Researcher: The target is Tetratricopeptide repeat protein 7B-like, from Fabaceae.

Target sequence: MAMTGKLFEAQSLNKEAFISYSISLSIEPDYIPSINSTAKLLIKLGMQSLPLARSFLMNALRLEPTNQDAWFNLGLVSKMEGSLQQAADCFQAAYELALSTPVQKFE

Starting nanobody sequence: EVQLVESGGGLVQPGGSLRLSCAASGGTSKYSLTGWFRQAPGKEREFVAAIFAALDIPAYADSVKGRFTISADNSKNTAYLQMNSLKPEDTAVYYCAKNDIFSPFDWGQGTLVTVSS

Predicted starting complex, target first:
């Protein structure tokens, strides 16, 4: 079926991308954009990869605690794992970080 | 520190098969990438295959897809590269590499594969 072949191709590309990012991170392990991209791919790969996605996101947040993208994706991981309060806390952190870009001073 | 010992290299005729092994010791990481790279004389080291065993995610270079199969035996902390339908252009020193997801690769010493009549 064409739909089955399409889904396999997409999944195959994500697995190859994961390996490629993993090799890249062996050279530059603290490069946050690659850490985040790897975590996003792991989320796309499904439930069995979520513990690893969480590990990548926690590492990104260790390196940059103000990373909005990492907080948002950690919220997604928590939501998918059924930890709804943790997900809400992560999404709130991402929202508050979005508000911290150039803010109007109170008068 | 992780130590890697490759084995299984040798001389084989075109069309033949070899199975490479990479035994790891010292490391305890749950999440590791294990792979094979090769370097022919006068060429840069190139990617062959890798597996992330915790999620059963293999990947292959285009030049070896359909001929090589990577697998892992977690109980032996060993990765395998089954190389079928070997060609003279597969002649190289094959290096096992393993890392934790946040660490540089550790490399083995290499095992020579020669495909020649």

Modeller: All structures and binding effects discussed here are computed rather than measured.

Researcher: Numbering each chain sequentially, what does I57P in the binder's CDR2 do?

Modeller: It is predicted to diminish binding. Neither version has a reliable placement on the target, so contacts cannot say why. The starting design stays.

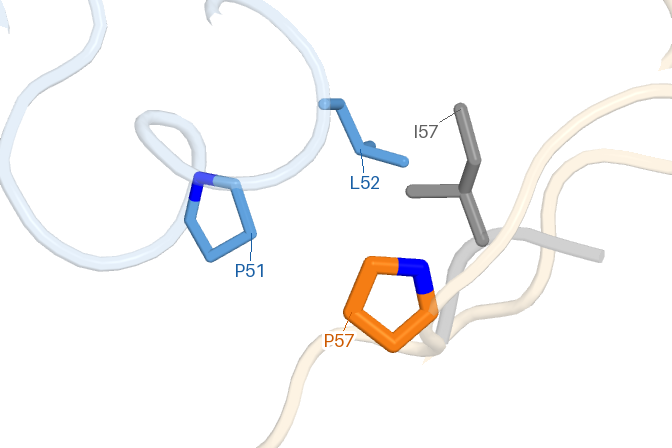
I57P near target Pro51 and Leu52, with the old binder overlaid on the new pose, the old side chain gray, the new one orange and target residues blue. Only one of the repeated predictions is pictured each time, with dashes for its possible hydrogen bonds; some don't hold up in repeat predictions, and the text doesn't count them.

Researcher: What about D56P, next door?

Modeller: This swap is computed to be unfavorable and is dropped. Proline removes a charge and restricts the backbone, but with both poses uncertain, the cause is unclear.

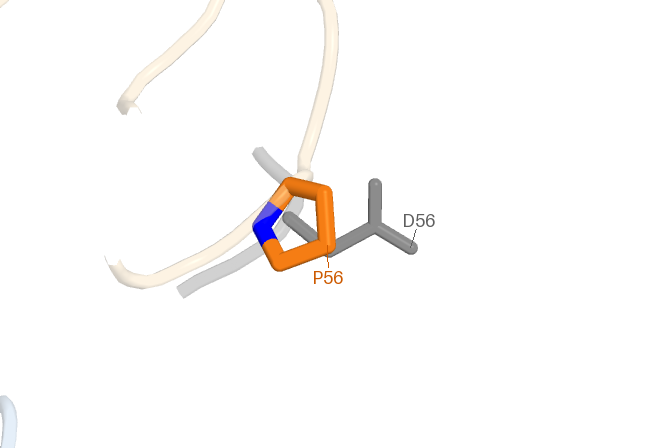
D56P, with the old binder overlaid on the new pose and no target residue near enough to draw.

Researcher: And I101L in CDR3?

Modeller: It is predicted to boost binding, making this the best design so far. The binder now takes a credible pose, with Leu101 against target Leu52 and Phe56. Leucine branches farther from the backbone than isoleucine, which may fit this hydrophobic helix surface better.

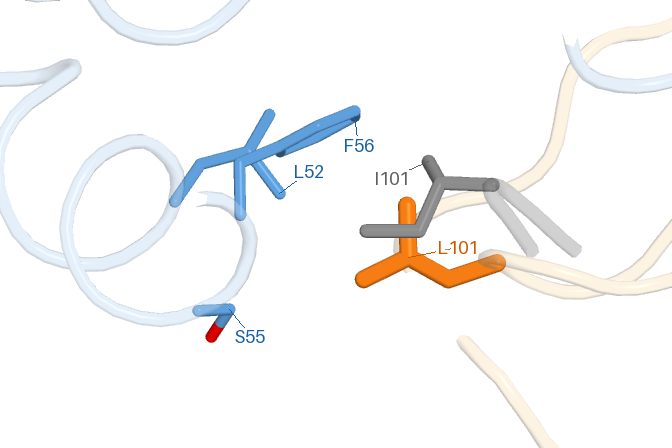
I101L beside target Leu52, Ser55 and Phe56.

Researcher: Building on that, how does F105Q in CDR3 fare?

Modeller: It is computed to be strongly unfavorable. Binder Phe105 rests on target Ser26, and their backbones share a hydrogen bond. Glutamine could make the same bond, yet the pose becomes uncertain, suggesting that the ring helps hold the backbone in position. Phe105 stays.

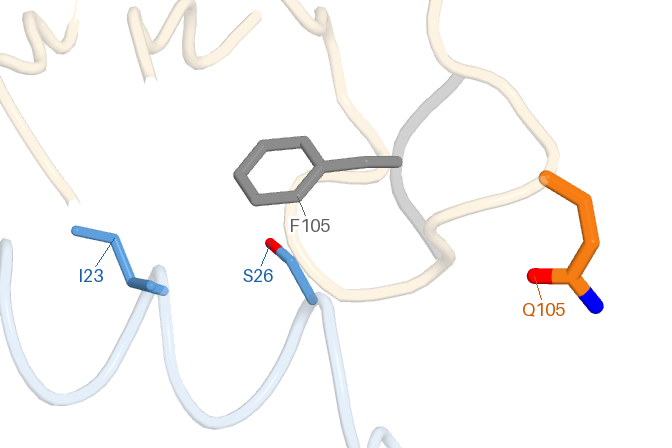
F105Q overlaid on the earlier pose, with target Ile23 and Ser26.

Researcher: What does F52W do in CDR2?

Modeller: It is predicted to diminish binding sharply. Binder Phe52 lies against target Phe18 and Leu52, whereas the tryptophan variant has no dependable pose. The larger ring may not fit between them, and it is not kept.

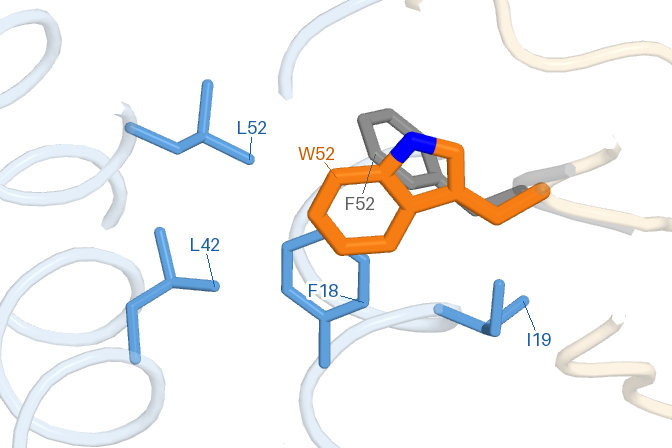
F52W overlaid on the earlier pose, with target Phe18, Ile19, Leu42 and Leu52.

Researcher: Back in CDR3, what about F105S?

Modeller: Serine is computed to be unfavorable and is set aside. The pose that paired binder Phe105 with target Ser26 is again in doubt. Both polar replacements fall short, which supports a role for the ring's packing.

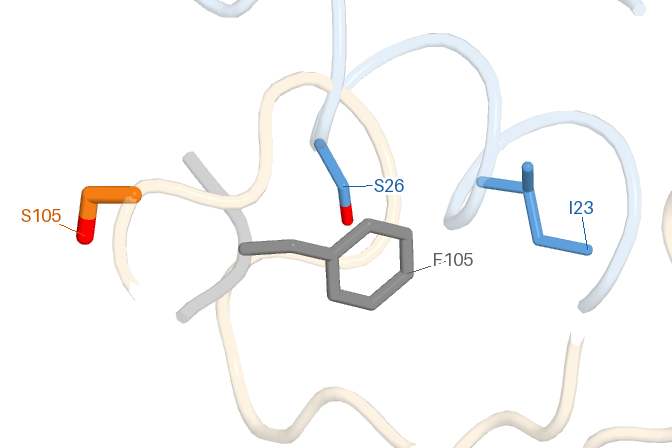
F105S overlaid on the earlier pose, with target Ile23 and Ser26.

Researcher: How does the round with I57T in CDR2 go?

Modeller: The swap is predicted to diminish binding greatly, so Ile57 stays. It packs against target Lys15, Phe18 and Ile19, while threonine leaves the placement unresolved. A smaller, more polar side chain probably covers this largely nonpolar patch poorly.

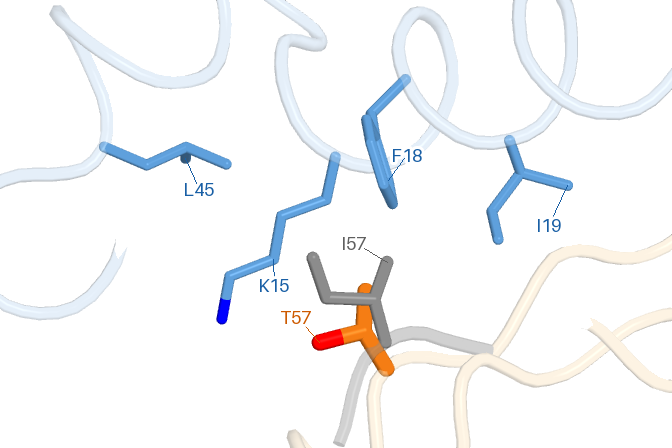
I57T overlaid on the earlier pose, with target Lys15, Phe18, Ile19 and Leu45.

Researcher: And L33F in CDR1 together with F102W in CDR3?

Modeller: The pair is computed to be highly unfavorable and is discarded. Binder Leu33 contacts target Ser22 and Ile23, and binder Phe102 contacts target Ser55, Phe56 and Asn59. With both enlarged, no convincing pose remains. Crowding is plausible, but neither swap can be blamed individually.

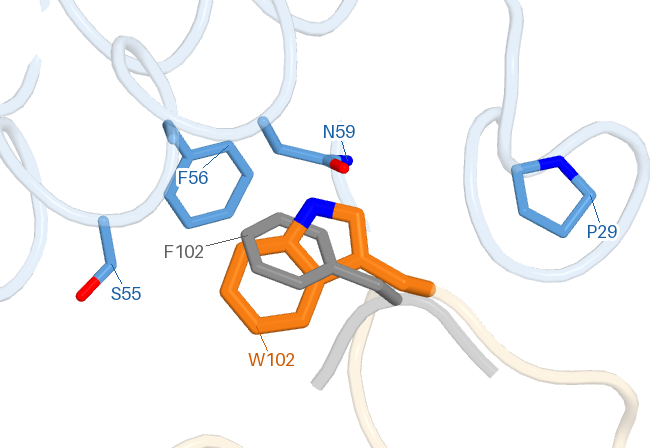
F102W with target Pro29, Ser55, Phe56 and Asn59.

Researcher: What comes of Y31F in CDR1?

Modeller: Removing the hydroxyl is predicted to diminish binding. Either ring meets target Leu52, and binder Leu55 even gains contact with target Ser49, so the contacts do not explain the loss. Tyr31 remains.

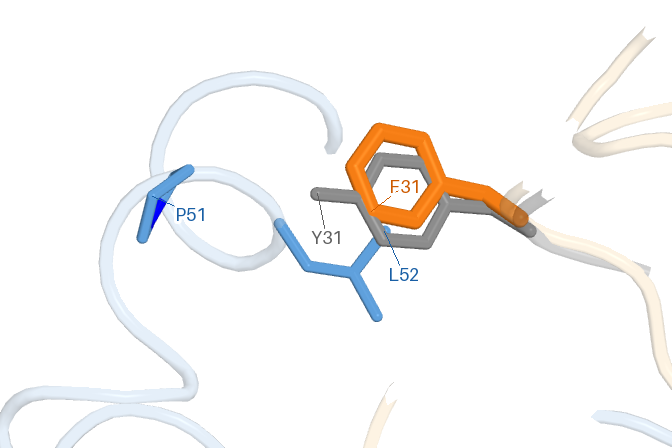
Y31F beside target Pro51 and Leu52.

Researcher: And F52S in CDR2?

Modeller: That is computed to be very unfavorable. Serine probably cannot replace the ring's packing on target Phe18 and Leu52, and the pose turns unreliable. Binder Phe52 stays, outperforming both a larger and a smaller residue.

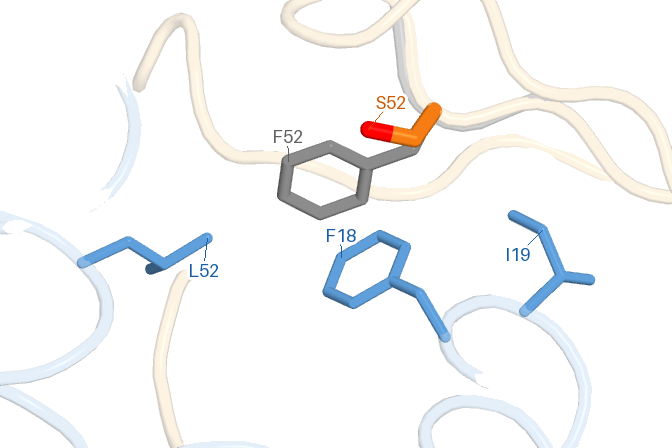
F52S with target Phe18, Ile19 and Leu52.

Researcher: What about P58T in CDR2 with S103T in CDR3?

Modeller: Together they are predicted to boost binding, and both enter the best design so far. Binder Pro58 grazes target Ile19, while Thr58 has no consistent partner. Binder residue 103 only brushes target Ser26 either way. Binder Leu55 gains contact with target Ser49, but that also happens with Y31F. The benefit may lie in loop shape, and neither swap can take sole credit.

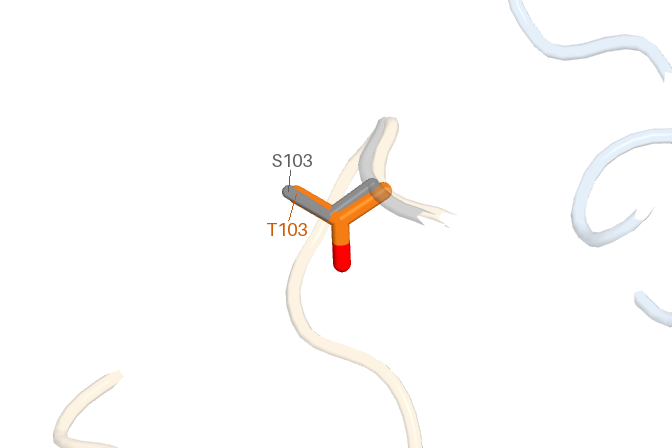
S103T, with no target residue near enough to draw.

Researcher: What if T103D follows at that position?

Modeller: It is computed to be strongly unfavorable, so Thr103 stays. Both residues hardly reach target Ser26, leaving no explanation in the contacts. The added negative charge might be poorly tolerated here.

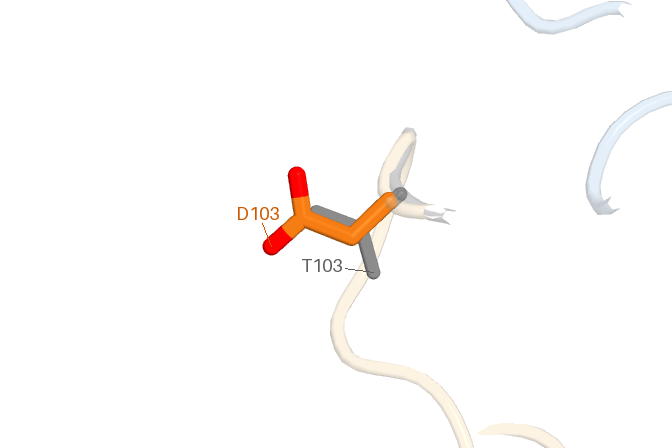
T103D, with no target residue within drawing range.

Researcher: How does P104R in CDR3 do?

Modeller: Arginine is computed to be favorable and joins the best design so far. It keeps proline's packing against Pro29 in a target loop and adds a hydrogen bond to the backbone of target Ile27. A long hydrogen-bond donor may suit this spot because helix ends often leave carbonyls exposed.

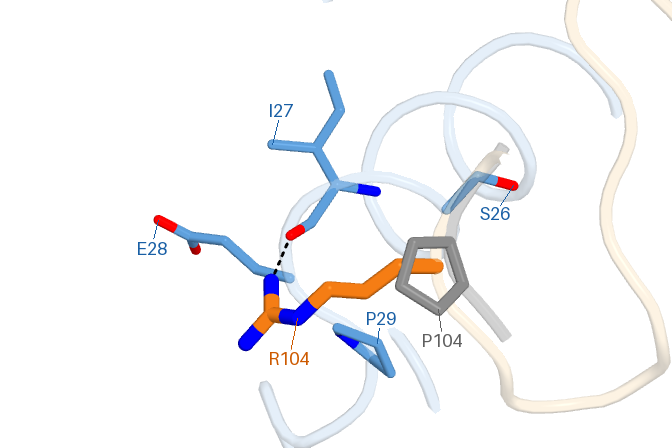
P104R with target Ser26, Ile27, Glu28 and Pro29.

Researcher: And the round combining L33N in CDR1 with N99H in CDR3?

Modeller: This combination is predicted to diminish binding substantially and is dropped. Beforehand, binder Leu33 sits against target Ser22 and Ile23, and binder Asn99 hydrogen-bonds to target Ser26. Afterward, the binder cannot be placed with confidence. Lost nonpolar packing, a disrupted hydrogen bond or both could be responsible.

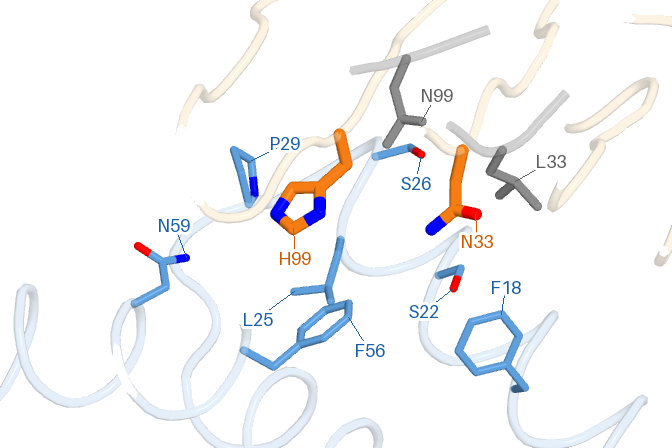
L33N and N99H amid target residues including Phe18, Ser22, Leu25 and Ser26.

Researcher: What does Y31A do in CDR1?

Modeller: Predicted binding is essentially unchanged. Alanine only skims target Leu52, where tyrosine packs, and binder Ala50 loses contact with target Ile19. The ring seems dispensable, which leaves the Y31F result puzzling. With no gain, Tyr31 stays.

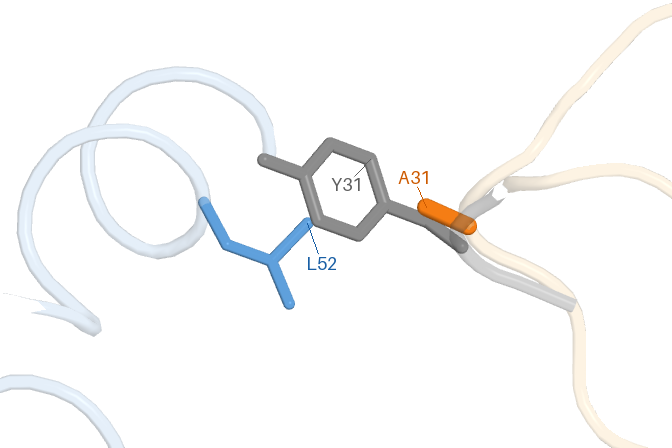
Y31A beside target Leu52.

Researcher: What about A50W in CDR2?

Modeller: It is computed to be highly unfavorable. Binder Ala50 sits close against target Ile19, and tryptophan yields no trustworthy pose. There is probably too little room for the ring, and alanine is retained.

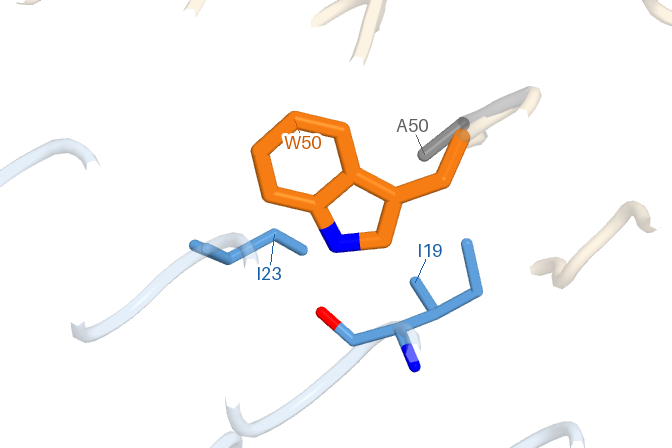
A50W overlaid on the earlier pose, with target Ile19 and Ile23.

Researcher: And F102I in CDR3?

Modeller: This swap is predicted to diminish binding steeply, so Phe102 stays. Its ring spans target Ser55, Phe56 and Asn59, whereas isoleucine keeps only Phe56. A new contact between binder Leu55 and target Gln48 does not compensate. The ring's breadth appears to matter beyond hydrophobicity alone.

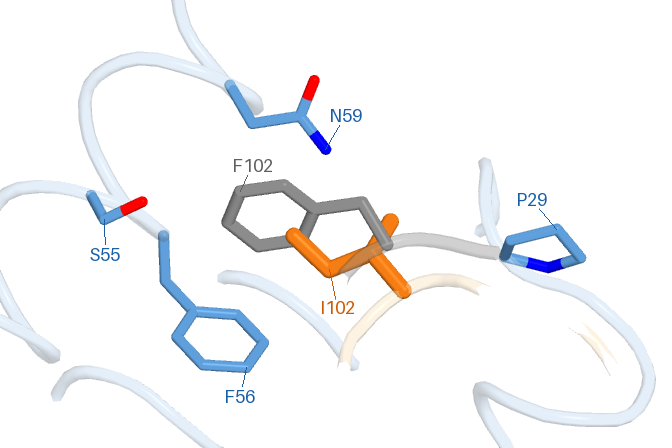
F102I with target Pro29, Ser55, Phe56 and Asn59.

Researcher: How does L101R fare in the same loop?

Modeller: It is computed to be severely unfavorable. Leucine's packing on target Leu52 and Phe56 gives way to a glancing contact with target Ser55. A charged group likely suits that hydrophobic patch poorly, and Leu101 is kept.

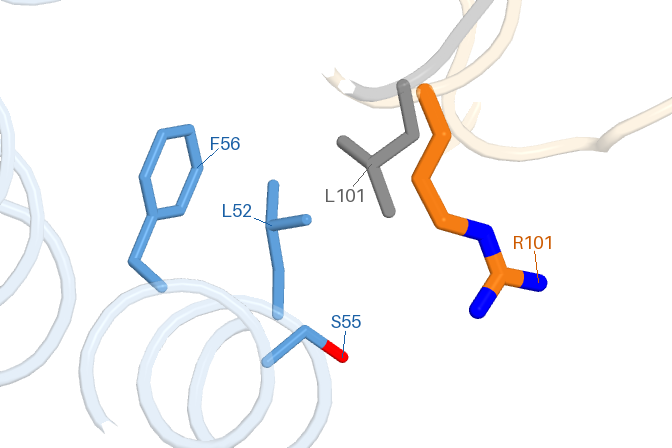
L101R beside target Leu52, Ser55 and Phe56.

Researcher: Which design is best overall?

Modeller: The one carrying P58T, I101L, S103T and P104R. It is predicted to bind far better than the start, with moderate confidence in its modelled interface.

Final sequence: EVQLVESGGGLVQPGGSLRLSCAASGGTSKYSLTGWFRQAPGKEREFVAAIFAALDITAYADSVKGRFTISADNSKNTAYLQMNSLKPEDTAVYYCAKNDLFTRFDWGQGTLVTVSS

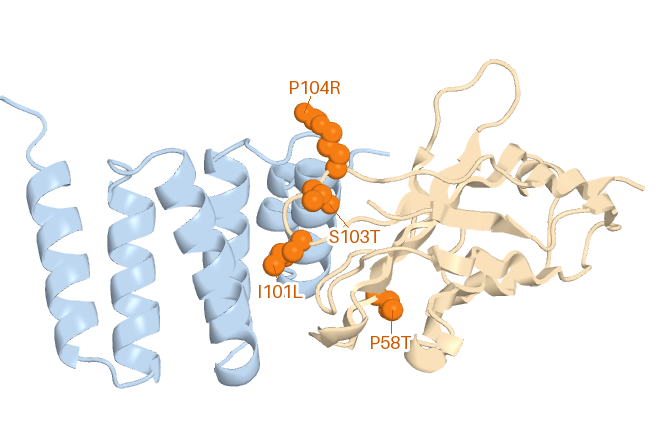
The whole final complex, with the target pale blue, the binder pale orange and side chains that differ from the start as orange spheres.

Researcher: What does this target want from a binder?

Modeller: The predictions favor closely fitted nonpolar side chains against its helices. In CDR3, that means leucine at 101 for target Leu52 and Phe56, and phenylalanine at 102 across target Ser55, Phe56 and Asn59. In CDR2, they favor Phe52, Ile57 and a small Ala50 around target Phe18 and Ile19. Binder Leu33, Ala59 and framework Phe47 extend the packing, though none is tested alone.

Polar contacts gather near the end of a target helix. Binder Asn99 and the backbone of binder Phe105 hydrogen-bond to target Ser26, while the Phe105 side chain covers target Ile23 and Ser26. Arginine at binder position 104 reaches the backbone of target Ile27.

On the binder, the predictions argue against tryptophan at 50 or 52, polar replacements at 52, 57 or 105, arginine at 101, isoleucine at 102 and aspartate at 103. Position 31 tolerates alanine though not phenylalanine, while the central packing positions appear to need both nonpolar character and a matching shape.